Target, a DUF448 domain-containing protein from the Terrabacteria group: MDEQKIIRKCTACSKELSRDKLIKITVNNQKEVEIMPDSKFFGRSAYICKDIDCIEKAFKKGRIFKILKIKQDETLKEKIRAVLEN

Starting design, a minibinder of 91 residues: HIPIKDLSDREVLRGMRQAVRVIRDVMQDVRNGEPDLSLEELFELLDDALDDLRIFIREVAKRFSRRLVRRLRRTWRRERRMVRRLRRAYQ

Structure prediction before any mutation:
Amino acid sequence: MDEQKIIRKCTACSKELSRDKLIKITVNNQKEVEIMPDSKFFGRSAYICKDIDCIEKAFKKGRIFKILKIKQDETLKEKIRAVLEN
Amino acid sequence: HIPIKDLSDREVLRGMRQAVRVIRDVMQDVRNGEPDLSLEELFELLDDALDDLRIFIREVAKRFSRRLVRRLRRTWRRERRMVRRLRRAYQ
Repeated sequence: MDEQKIIRKCTACSKELSRDKLIKITVNNQKEVEIMPDSKFFGRSAYICKDIDCIEKAFKKGRIFKILKIKQDETLKEKIRAVLEN
Repeated sequence: HIPIKDLSDREVLRGMRQAVRVIRDVMQDVRNGEPDLSLEELFELLDDALDDLRIFIREVAKRFSRRLVRRLRRTWRRERRMVRRLRRAYQ
């Protein structure tokens, strides 16, 4: 209920959506990354629309890696795109 | 897929502590001047962690003593107040 009222901006397009309608990417203290993490995986988070154009844009010039303070990771974009496939 | 209500008491407290850590780390990035992020991006990170902290404290309120809950709500209000002051200083 209360989580549905949390509005966040997409990293790519700055569109504001309910947090539960965005792709959530979280990094923990050990620099491990989870996409759409469950509630026990805690850390610094970024949000992207469920849209291929936004995913591509979030990775331009390493934007997502800077926001999350993680090293470049060539596999992360594909893992995030997989969310669109259901 | 695990909702917050299904987390153990230990996991809830850990999540709360991690939200506070994120807030403090990002506030330090604001104070020190993070070259790769805009102030708007930094405050988005702070708002997200403040919301998570509030949600975890609400869950703690269902499970733990009123004394603990009051202490944690004071912490949340302090963190939120510090973020608001910081935001005003950089507008």

The site on the target was rich in positive charge, from R8, K9, R19, K40, R44, R63, K66 and K69, with hydrophobic surface at F42 and I67. The binder met it with an N-terminal loop, two helices and the loop between them. All structures and binding effects described here were computed, not measured.

## Variant 1: position 11

The substitution of E to K at position 11, in helix 1, came out far behind the starting design in the prediction. Binder E11 had rested against target K40, whereas the lysine found no lasting partner, and binder L7 and R14 lost touch with target F42. Repulsion between the two lysines probably loosened this end of the interface.

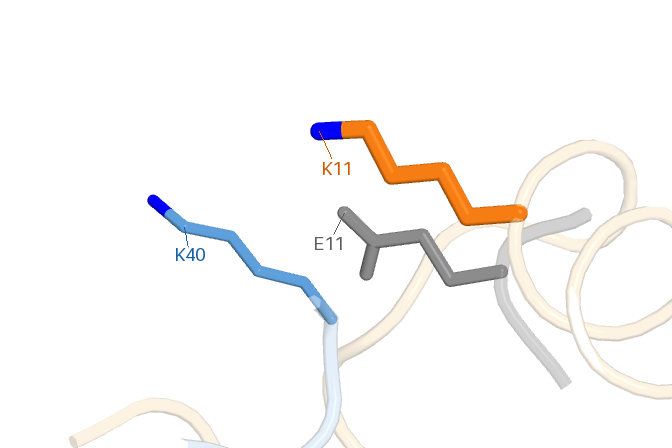
E to K at position 11 beside target K40, with the old side chain gray, the new one orange and target residues blue. Each close-up shows one of several predicted models, with close polar atoms joined by dashes; the description keeps to bonds found in a majority of the models.

## Variant 2: position 40

Changing E to Q at position 40, in helix 2, put the variant behind the current lead, still the starting design. The glutamate had formed a salt bridge with target K9, which glutamine only grazed. Since the two side chains are similar in size, the missing charge was the likely cost.

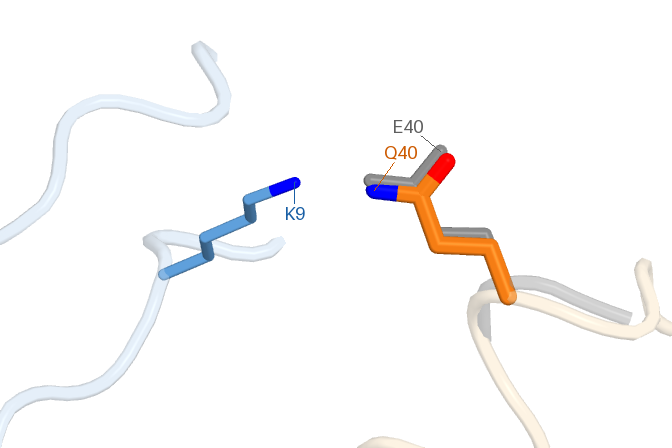
E to Q at position 40, with target K9.

## Variant 3: position 7

With L to Y at position 7, in the N-terminal loop, the design fell behind in the prediction. Tyrosine kept leucine's contacts with target S39, K40 and F42 and added a hydrogen bond to the S39 backbone. However, binder I2 lost its backbone pairing with S39, suggesting that the larger ring disturbed the loop.

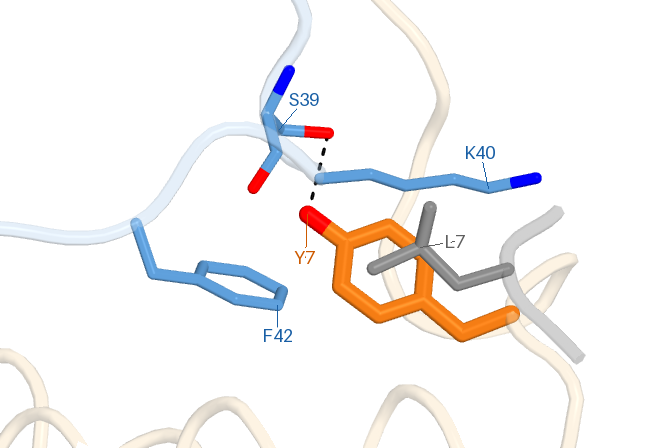
L to Y at position 7, with target S39, K40 and F42.

## Variant 4: position 55

I to A at position 55, in helix 2, came out far behind. Isoleucine had only brushed target E3, I6 and R19, so its direct contacts hardly explained the drop. Alanine made no steady contact, and helix 1 lost packing against target K40, F42 and R44. The larger side chain may have helped hold the helices in place.

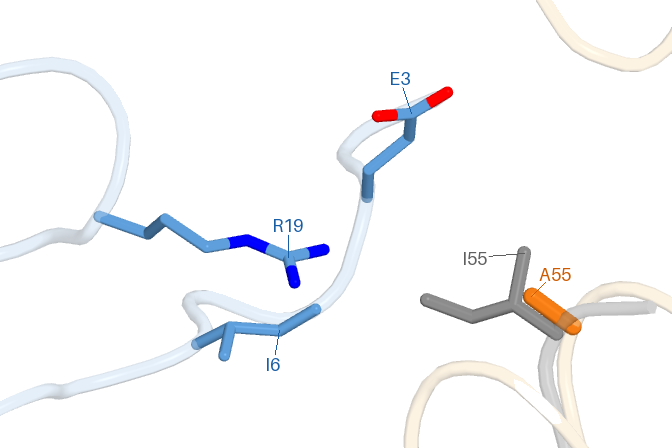
I to A at position 55, with target E3, I6 and R19.

## Variant 5: position 2

The prediction placed I to L at position 2 level with the current lead. This loop residue stopped packing against target K40 but kept its contact with D38 and its backbone bonds to S39, adding another to D38. Backbone bonds need no particular side chain, which may explain the tolerance.

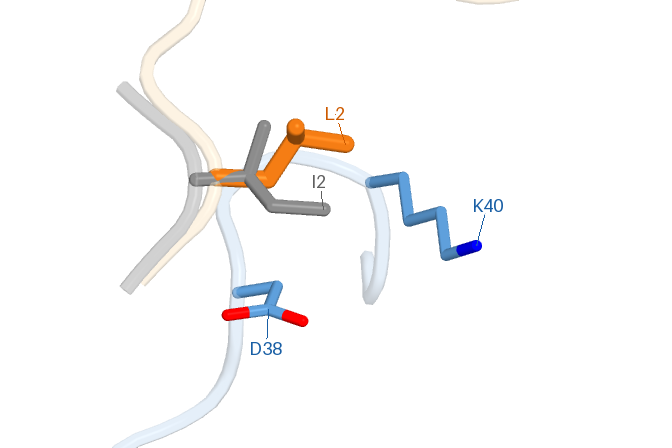
I to L at position 2, with target D38 and K40.

## Variant 6: position 37

L to M at position 37, in the loop between the helices, left the variant far behind in the prediction. Leucine had lain against target K66 and I67, while methionine reached only I67. Binder L7 and V22 also lost contacts with target F42 and R44, respectively. Letting go of K66 may have unsettled the wider fit.

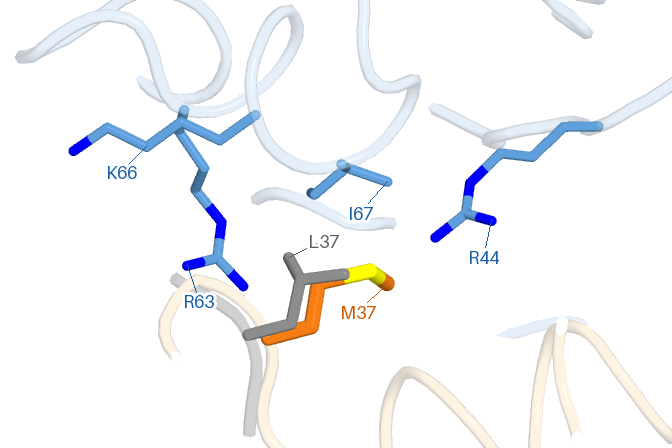
L to M at position 37, with target R44, R63, K66 and I67.

## Variant 7: position 55

The variant carrying I to N at position 55 finished far behind the current lead. Asparagine merely skimmed target I6. Elsewhere, binder L7 and R14 left target F42, and binder D47 lost its backbone hydrogen bond to target R8. Together with the alanine result, this suggested a need for hydrophobic bulk, which a polar side chain of comparable length could not supply.

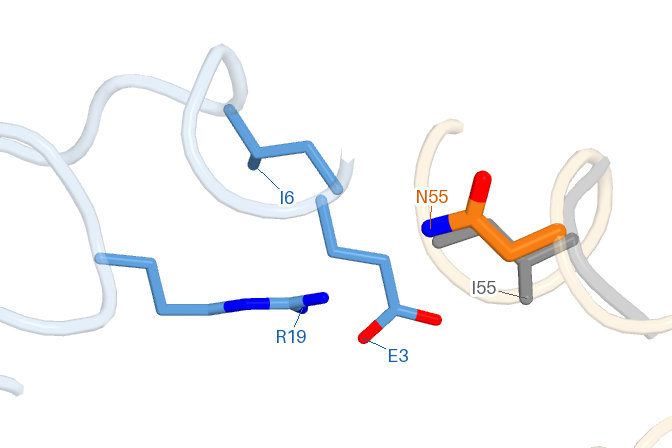
I to N at position 55, with target E3, I6 and R19.

## Variant 8: position 44

E to P at position 44, in helix 2, came out ahead in the prediction and was carried forward in the current lead. Proline lay against target K9, as glutamate had. New packing appeared between binder D29 and target K69, binder L45 and target I67, and binder D51 and target R8. Against that, binder E40 lost its salt bridge to target K9, and the N-terminal loop lost contacts with target S39 and F42.

Proline restricts the backbone and, early in a helix, may have adjusted how that helix sat. The mixed contact changes did not settle the cause.

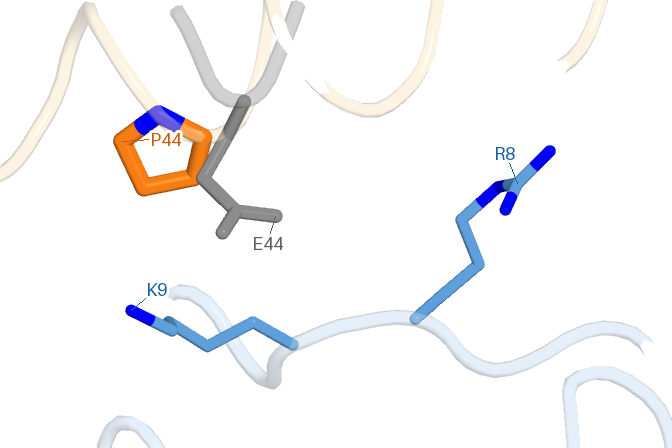
E to P at position 44, with target R8 and K9.

## Variant 9: positions 25 and 55

Combining D to Q at position 25 with I to G at position 55 put the design far behind the current lead. Position 25, in helix 1, stayed in marginal contact with target R44, while glycine lost the packing that I55 now made against target I6. Glycine also favors helices poorly. The earlier results made position 55 the likelier cause, although the two effects were not separated.

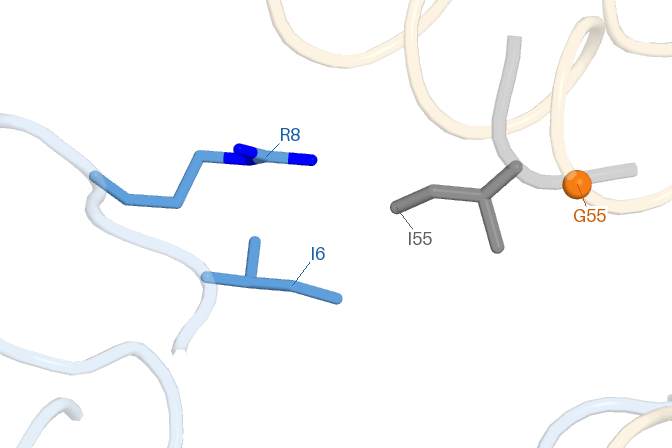
I to G at position 55, with target I6 and R8.

## Variant 10: positions 25 and 45

D to E at position 25 and L to F at position 45 together came out behind. Binder E25 still scarcely reached target R44. In helix 2, phenylalanine kept leucine's contacts with target R44 and I67, but nearby binder D48 lost its salt bridge to target R8. That loss may have mattered, though neither substitution could be blamed alone.

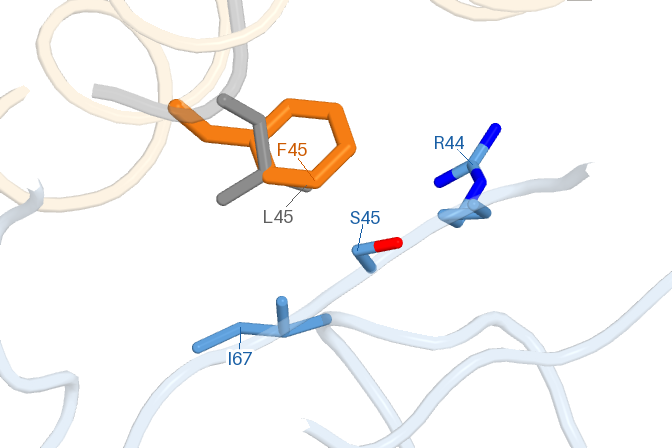
L to F at position 45, with target R44, S45 and I67.

## Variant 11: position 21

R to Q at position 21, in helix 1, made no appreciable difference to the prediction. In the current lead, arginine only grazed target N29, and glutamine had no stable contact, so there was apparently little to lose.

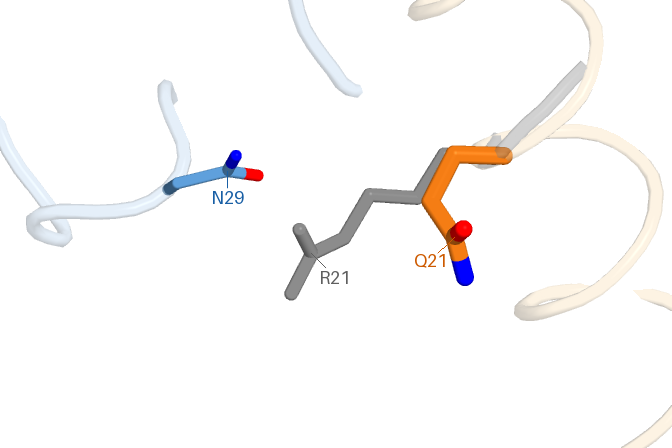
R to Q at position 21, with target N29.

## Variant 12: positions 45 and 48

The pairing of L to F at position 45 and D to V at position 48 fell far behind in the prediction. Phenylalanine spread across target R44, S45, A46, I67 and L68. Valine touched target R8 and Y47 but could not keep aspartate's salt bridge to R8, and binder P44 left target K9. Both variants containing F45 thus lost the same bridge, and broader packing seemed unable to compensate.

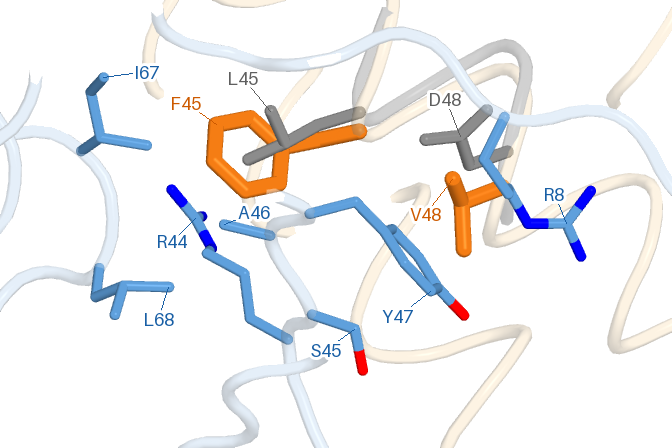
L to F at position 45 and D to V at position 48, with target residues including R8, R44, Y47 and I67.

## Variant 13: positions 14 and 45

R to V at position 14 with L to M at position 45 ran about even with the current lead. In helix 1, valine kept contact with target F42 but gave up arginine's hydrogen bond to the target K40 backbone. Methionine held target R44 and released I67. Binder I2 regained its backbone pairing with target S39, perhaps offsetting those losses.

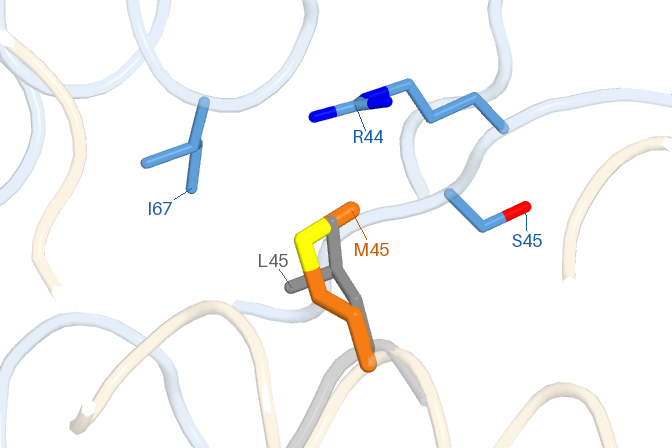
L to M at position 45, with target R44, S45 and I67.

## Variant 14: position 51

D to L at position 51, in helix 2, came out neither ahead nor behind. Aspartate's packing and salt bridge with target R8 gave way to a leucine contact with target M1. Binder D48 gained a backbone hydrogen bond to R8, which may have made the bridge from position 51 dispensable.

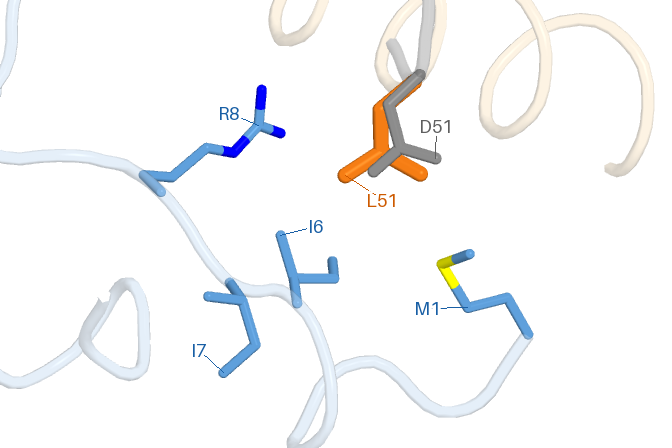
D to L at position 51, with target M1, I6, I7 and R8.

## Variant 15: position 36

After D to N at position 36, in the connecting loop, the prediction was essentially unchanged. Asparagine lost the salt bridge to target K66 but still lay against that lysine. Shape appeared to matter more than charge here.

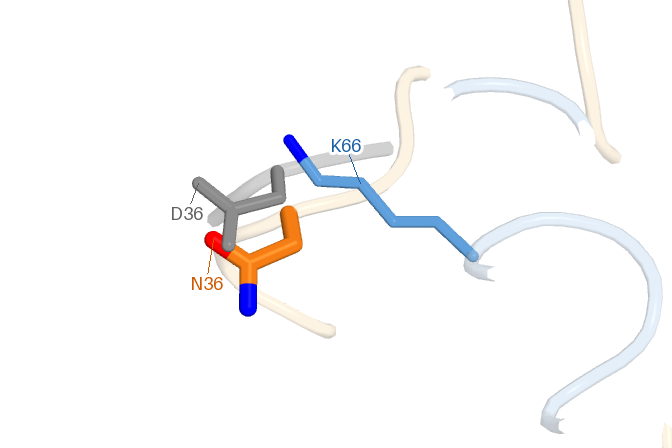
D to N at position 36, with target K66.

## Variant 16: positions 29 and 56

D to H at position 29 plus F to L at position 56 came out far behind in the prediction. From helix 1, aspartate had bridged both target R44 and K69, and histidine held neither. Leucine, in helix 2, still touched target F42. Binder D48 gained contacts with target Y47, but other packing against target K9, F42 and K66 disappeared. The lost double salt bridge was the most plausible cause, although removing the aromatic ring may have contributed.

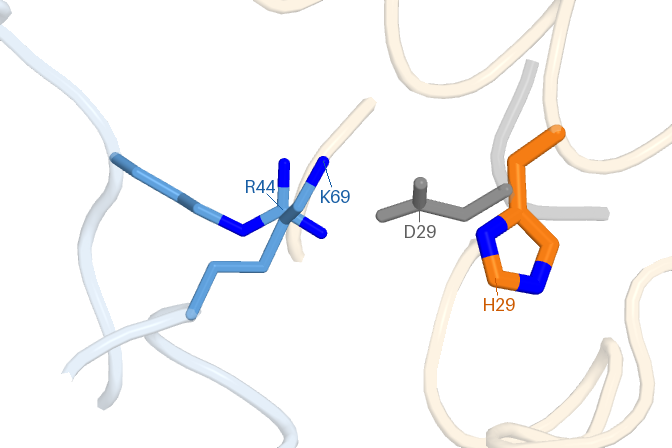
D to H at position 29, with target R44 and K69.

## Variant 17: positions 14 and 37

With R to V at position 14 and L to W at position 37, the variant stayed level with the current lead. Valine again kept target F42 and lost the bond to K40. Tryptophan left target I67 but packed against K66 and K69 and hydrogen-bonded to the K66 backbone. Unlike methionine, it preserved contact with K66, which might explain why it was tolerated.

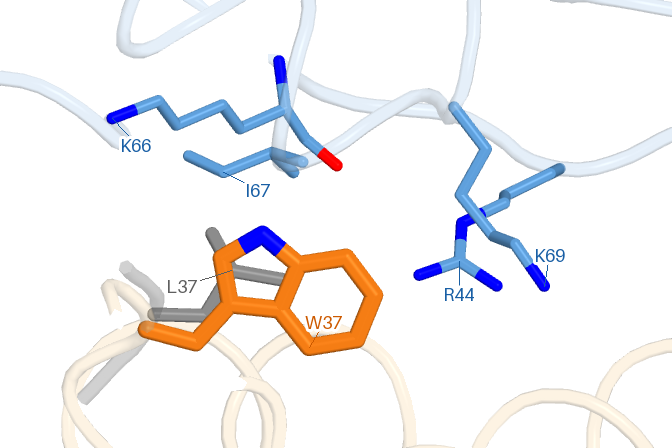
L to W at position 37, with target R44, K66, I67 and K69.

## Variant 18: positions 15 and 25

G to L at position 15 and D to N at position 25, both in helix 1, came out ahead in the prediction and were kept. Glycine had scarcely met target F42, whereas leucine packed against target K40. Asparagine exchanged a marginal contact with target R44 for a hydrogen bond to target N29.

The binder also shifted on the target. Binder A19 reached target F42, binder I4 met target K40, and binder I2 traded its earlier contacts for a backbone hydrogen bond to K40. Added hydrophobic surface, a steadier helix and the new polar contact could all have helped, but neither substitution was tested alone.

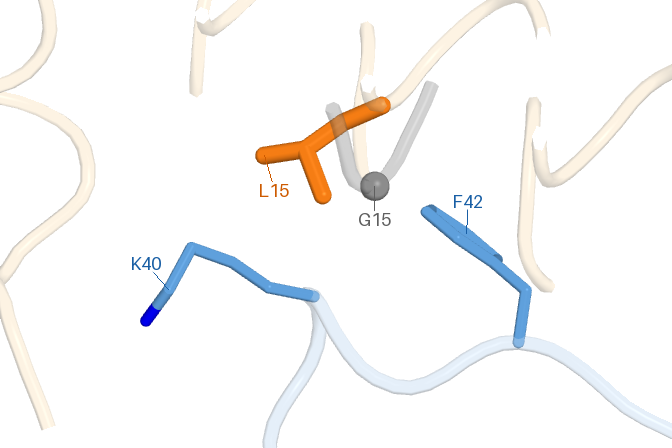
G to L at position 15, with target K40 and F42 and the old binder laid onto the new pose.

## The final design and what the target favored

The best design overall: HIPIKDLSDREVLRLMRQAVRVIRNVMQDVRNGEPDLSLEELFPLLDDALDDLRIFIREVAKRFSRRLVRRLRRTWRRERRMVRRLRRAYQ

It carried G to L at position 15, D to N at position 25 and E to P at position 44. It came out far ahead of the start, with a confidently predicted interface.

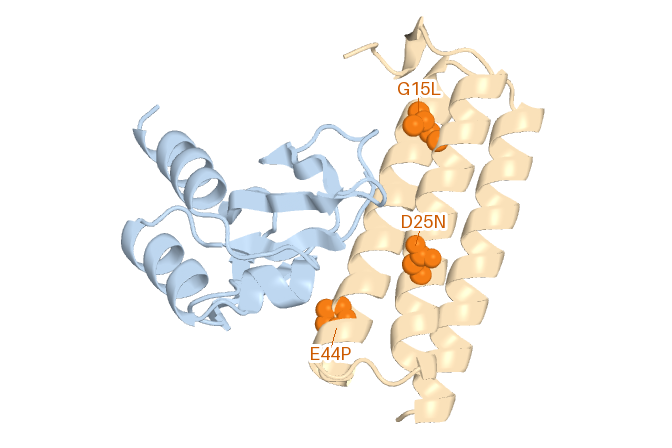
The final complex, with the target pale blue, the binder pale orange and side chains that differ from the start as orange spheres.

The predictions favored acidic side chains facing the target's basic surface. Binder D29 bridged target R44 and K69, and binder D48 bridged target R8 and R19. Double substitutions that removed either fell far behind. Binder E34, E41, D51 and D52 added further bridges, although the charges at positions 36 and 51 were each dispensable.

They also favored hydrophobic cover over target K40 and F42, supplied by binder I4, L15, A19, V22 and F56, and a residue at position 37 that held target K66. Proline suited position 44, and a hydrogen-bonding asparagine at 25 worked alongside L15. The changes to avoid were small or polar residues at binder position 55, lysine at 11, methionine at 37, tyrosine at 7, glutamine at 40 and, less certainly, phenylalanine at 45.